Mutating a minibinder against a Halomonas ANTAR domain-containing protein

The target is an ANTAR domain-containing protein from Halomonas.

Target sequence: MTIMTNGVPDSQESDEVLRQRVAALTQEVETLRQHSKALEQANAALEVTLSTGRAQWQAELAAQAIEKAAEELFGGSLMIHEARSRAGLLQIAQRLRHNAELPPNDHAVAVIGLARWVGRPASPSLEPAEA

Starting binder sequence: MEEEFEEEFEEFEKLEPKSTDELILAALRLLVRIAKKFKKGSEKRKVLKRKLKRFLKNFKKFGLDDSLYPEEDKEKLKDIEEFLSALIEASEEE

Every structure and effect described here was computed, and none rests on a binding measurement.

1. Together, E3->R, F38->M and G63->E were predicted to diminish binding sharply. Binder F38 had rested against target F74, while E3 and G63 only grazed target H81 and Q58. The variant could not be placed reliably on the target. Losing an aromatic pairing may have mattered, but the mutations were not separated.

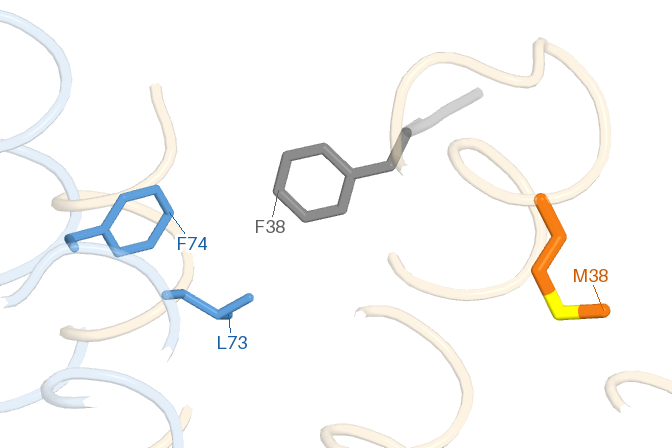
F38->M overlaid on the earlier pose near target L73 and F74, with the old side chain gray, the new one orange and target residues blue. In every panel, a dashed line is a polar contact in that particular model; the text goes by what most predictions agree on, which may be fewer bonds.

2. For L23->F with F62->R, the predicted effect was strongly negative. Binder L23 had nestled against target R95, L96 and N99, and F62 against target W57. No dependable complex emerged, perhaps because of extra bulk at the first site or a charge replacing a ring at the second.

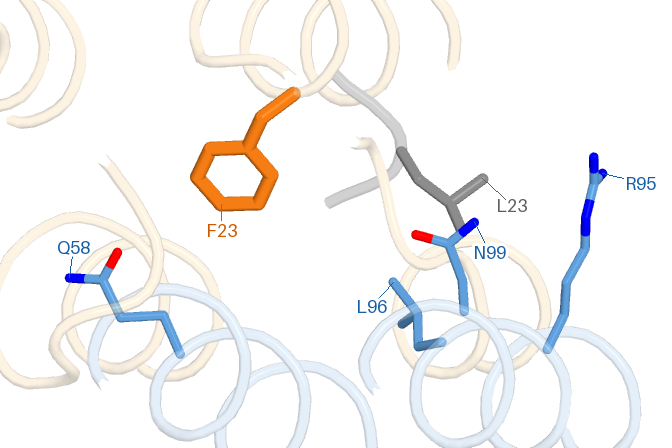
L23->F on the earlier pose, with target Q58, R95, L96 and N99.

3. Combining F12->N, D21->G, R50->E and D73->A was predicted to diminish binding greatly. Binder D21 and R50 had formed salt bridges with target R54 and E72, D73 had hydrogen-bonded to target S51, and F12 had covered target I92. Removing polar partners and hydrophobic packing at once plausibly explains why no clear binding mode remained.

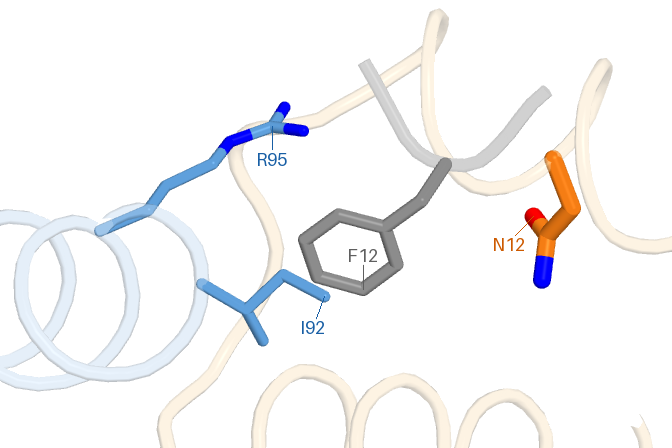
F12->N on the earlier pose, beside target I92 and R95.

4. L15->M, L31->I and F62->Y had a large negative predicted effect. Binder L15 had made a backbone hydrogen bond to target R95, L31 had touched target I66, and F62 had lain on target W57. These contacts do not explain why such conservative mutations left the pose uncertain.

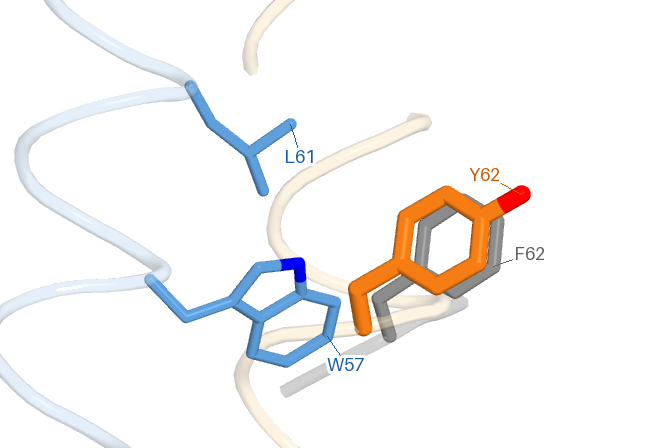
F62->Y on the earlier pose, near target W57 and L61.

5. A variant carrying F5->L, F9->I, L23->D and F59->H was predicted to diminish binding severely. Binder F9 had spanned target S85, G88, L89 and I92, while F5 and F59 met target F74 and Q58. Smaller side chains, or an acid where L23 had touched target L96, could account for the lack of a credible pose.

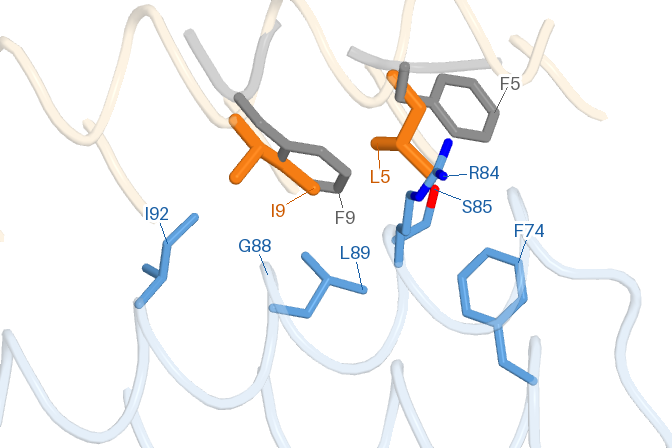
F9->I and F5->L with target F74, R84, S85, G88, L89 and I92.

6. The predicted effect of E2->D, E4->R and L15->W was heavily negative. Both binder glutamates had been near target H81, with E4 in firmer contact, and L15 had bonded through its backbone to target R95. The model settled on no arrangement, possibly because of the charge reversal or the bulky tryptophan.

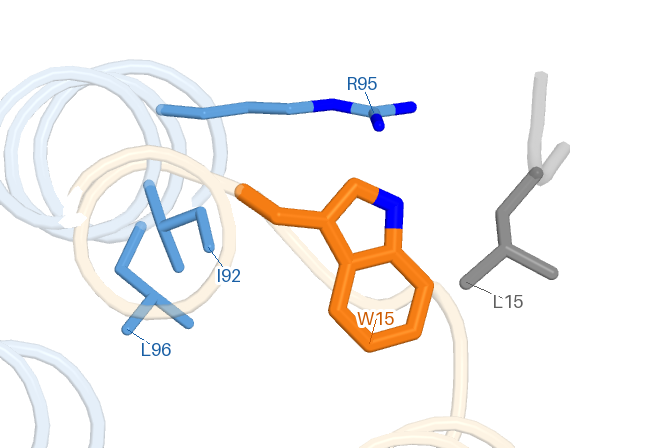
L15->W on the earlier pose, with target I92, R95 and L96.

7. E13->L with F59->Q was predicted to boost binding, and this variant became the working design. Binder E13 had only brushed target Q91 and R95, whereas L13 packed against both and made a backbone hydrogen bond to R95. Leucine probably suited the nonpolar stems of those long side chains. Binder F59 had leaned on target Q58, but Q59 hydrogen-bonded to it and touched target L61. The binder also shifted, and neither mutation can be credited alone.

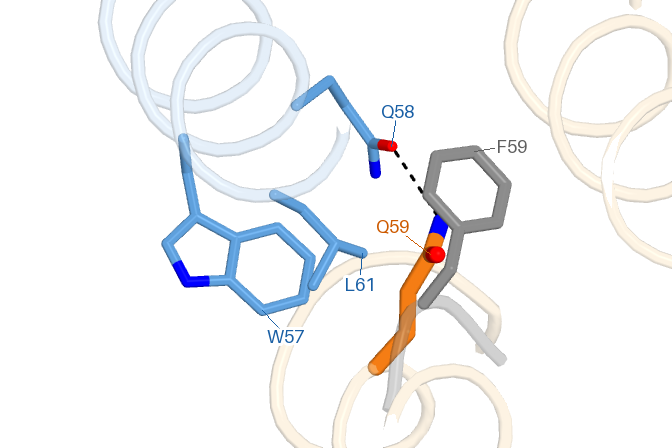
F59->Q near target W57, Q58 and L61, with the old binder overlaid on the new pose.

8. Introducing I24->K, L30->F and F62->L gave a strongly negative predicted effect. Binder I24 had sat among target Q58, A59 and L96, with L30 on target I92 and F62 on target W57. No convincing complex formed. Burying a lysine in the largely nonpolar site of I24 is one plausible cause.

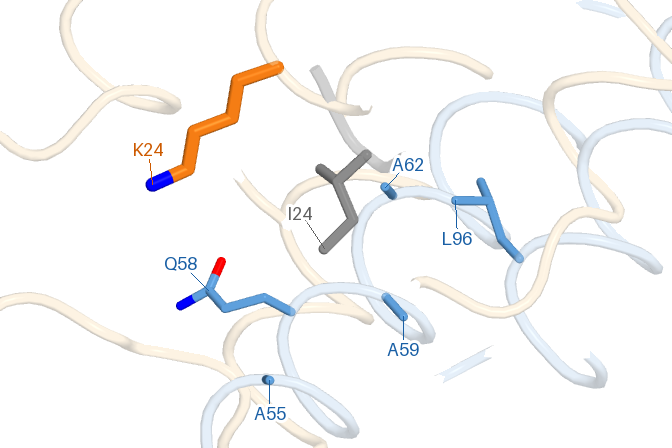
I24->K on the earlier pose, among target A55, Q58, A59, A62 and L96.

9. K44->V with Q59->L was predicted to diminish binding drastically. Binder K44 had packed on target L73 and hydrogen-bonded to its backbone, with a salt bridge to target E82, while Q59 had bonded to target Q58. Neither replacement side chain can make such bonds, which may be why the pose became unreliable.

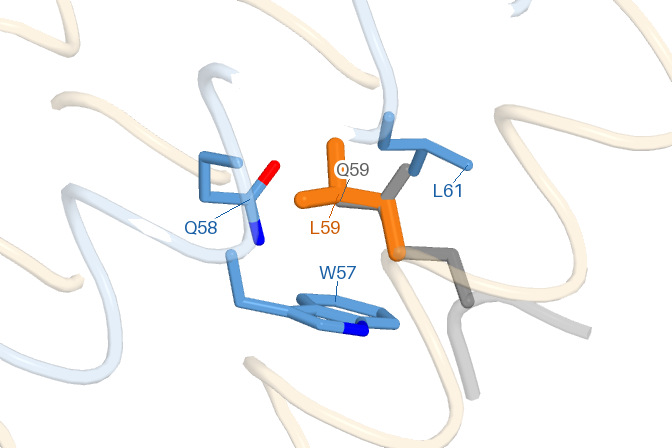
Q59->L on the earlier pose, beside target W57, Q58 and L61.

10. With I24->V, V47->K, G63->V and I80->T, the predicted effect was steeply negative. Binder I24, I80 and, faintly, G63 had all met target Q58, and V47 had touched target E72. Trimming both isoleucines may have loosened the packing. Lysine might have paired with target E72, but no trustworthy pose showed this.

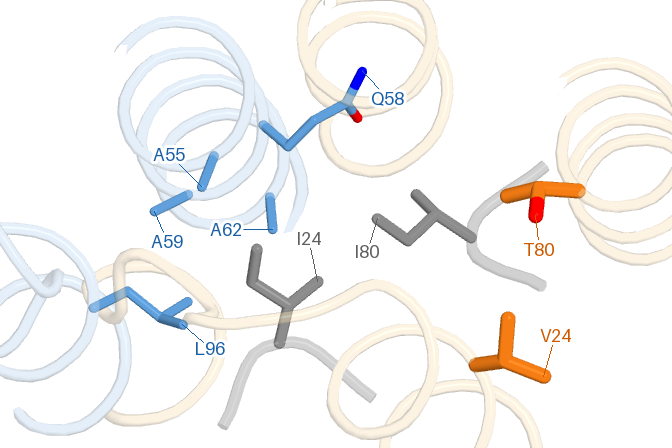
I24->V and I80->T on the earlier pose, with target A55, Q58, A59, A62 and L96.

11. The pair F55->M and Y69->L was predicted to diminish binding substantially. Binder F55 had lain along target L61, Q64 and K68, whereas Y69 had no lasting contact in the working design. The variant found no secure placement, and the old contacts do not establish why.

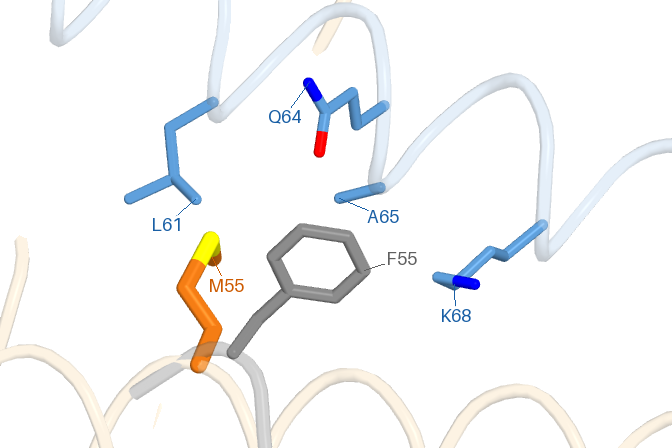
F55->M on the earlier pose, near target L61, Q64, A65 and K68.

12. F9->W with Y69->F had a strongly negative predicted effect and gave no reliable complex. Binder Y69 had lacked a steady partner, but F9 had fitted against target S85, G88, L89 and I92. The shallow surface around that glycine may suit a phenyl ring better than a larger indole.

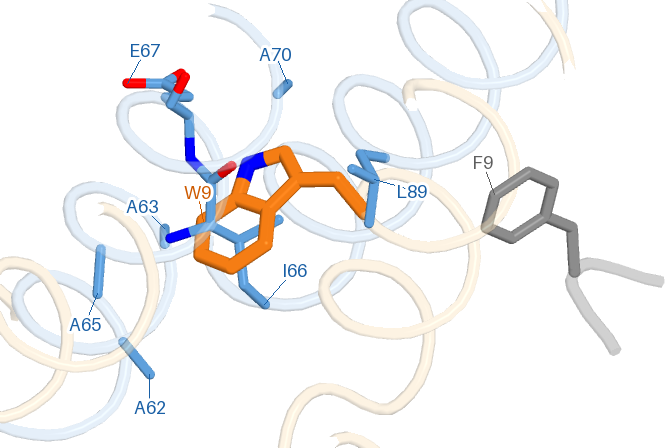
F9->W on the earlier pose, with target residues including A62, I66, A70 and L89.

13. E6->M, K18->Q, L23->M and Y69->H were jointly predicted to diminish binding greatly. Only binder L23 had been well engaged, against target R95, L96 and N99, while E6 skimmed target R84. The new pose was unresolved. Leucine's shape may matter, although no variant changed L23 alone.

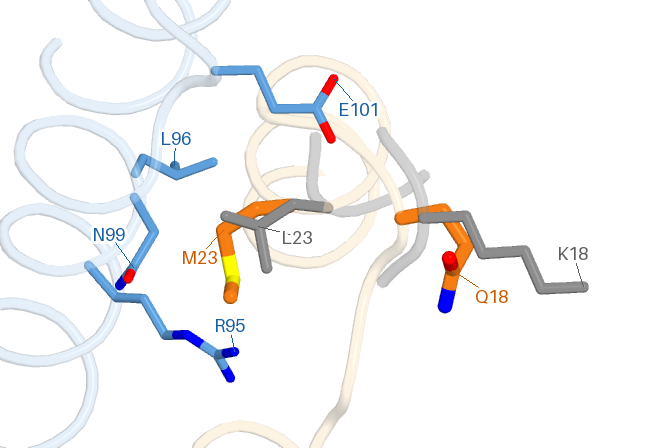
L23->M and K18->Q on the earlier pose, with target R95, L96, N99 and E101.

14. For F55->M, F62->P and Y69->L, the predicted effect was positive, and all three entered the working design. The binder shifted, with M55 meeting target L61 and A62 where F55 had met L61, Q64 and K68. Binder P62 kept the packing on target W57, and L69 gained contact with target L50 and R54. Elsewhere, binder T20 and N58 gained hydrogen bonds to target N99 and W57, while K51 left target E72. Only F62->P distinguished this from variant 11, so proline made the difference in this combination, perhaps by stiffening its loop in a favorable shape.

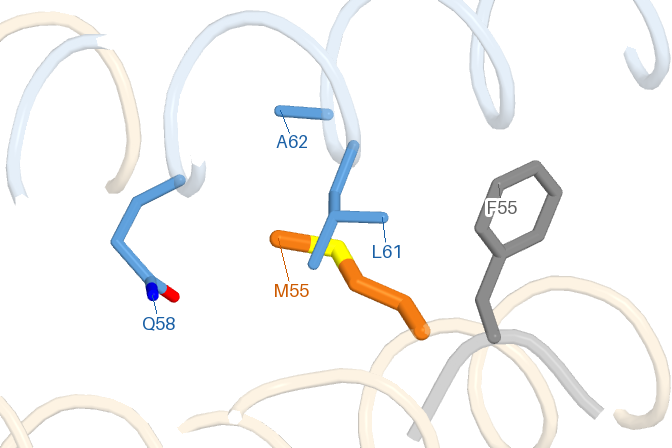
F55->M near target Q58, L61 and A62, with the old binder overlaid on the new pose.

15. P17->N, K51->I, N58->K and I80->F were predicted to boost binding and were carried forward together. Binder I51 kept lysine's contacts with target A65 and K68 and added A69, plausibly a better match for the nonpolar alanines. Binder F80 stayed on target Q58, and K58 stayed on target L61 but lost the backbone bond to W57. Binder N17 gave up proline's faint touch on target R95. Binder I24 and L28 gained packing on target A62, and L28 on I66 too, apparently outweighing contacts that F12 and L23 lost around target R95 and L96.

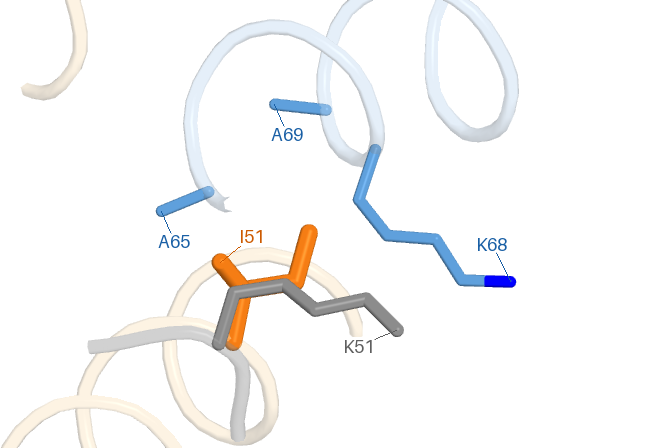
K51->I with target A65, K68 and A69.

16. Adding F12->Y and K58->L was predicted to diminish binding sharply. Binder F12 had packed against target I92 and R95, and K58 against target L61. With no dependable pose, the cause was unclear, though tyrosine's hydroxyl may have been hard to accommodate.

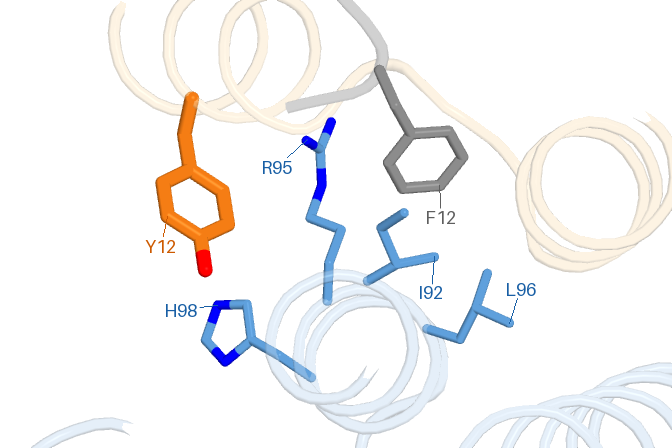
F12->Y on the earlier pose, near target I92, R95, L96 and H98.

17. E2->S with L64->H had an essentially neutral predicted effect, so the working design was retained. Binder E2 and L64 had touched target H81 and W57, and neither replacement held a steady contact, while T20 gained a backbone hydrogen bond to target N99. Both loop contacts therefore seemed dispensable.

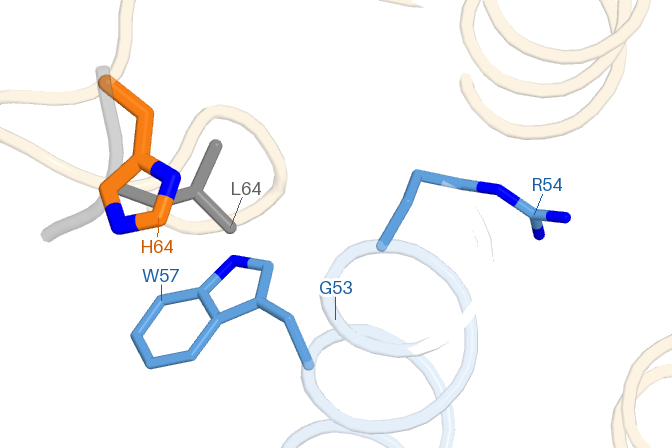
L64->H beside target G53, R54 and W57.

The best design was variant 15, which also carried the mutations of variants 7 and 14. It had a confidently modelled interface and was predicted to bind far better than the starting design.

Final binder sequence: MEEEFEEEFEEFLKLENKSTDELILAALRLLVRIAKKFKKGSEKRKVLKRILKRMLKKQKKPGLDDSLLPEEDKEKLKDFEEFLSALIEASEEE

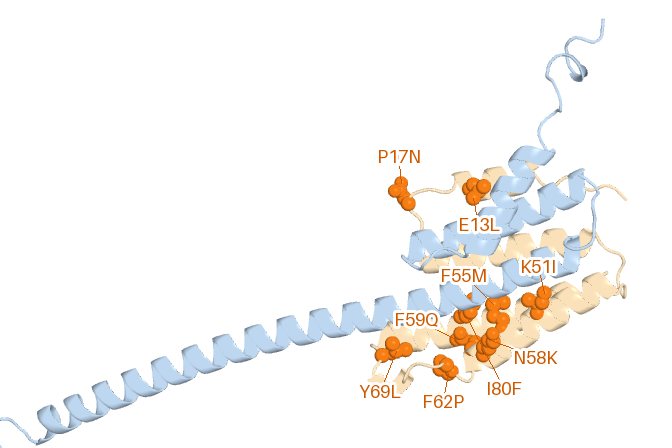
The final complex, with the target pale blue, the binder pale orange and side chains differing from the start as orange spheres.

The predictions favor broad nonpolar coverage of this target's helices. Binder F9, F12, L13 and L30 covered the stretch from target S85 to R95, while I24, L28, L31, I51 and M55 supplied aliphatic or similarly nonpolar packing between target Q58 and A69. Binder F38 lay on target L73 and F74, P62 on W57, L69 on L50 and R54, and F80 on Q58.

They also favor polar partners around this core: acids at binder 21 and 73 for target R54, threonine at 20 for target N99, and lysine at 44 for the backbone of target L73. Glutamine was preferred at binder 59, although it ended up packing on target W57.

The predictions argue against burying charges at binder 23 or 24, resizing the phenylalanines at 9 and 12, or stripping the polar anchors. These cautions are inferences, since every variant combined mutations. As variants 11 and 14 showed, mutations disfavored in one setting can belong to a better design once another position changes.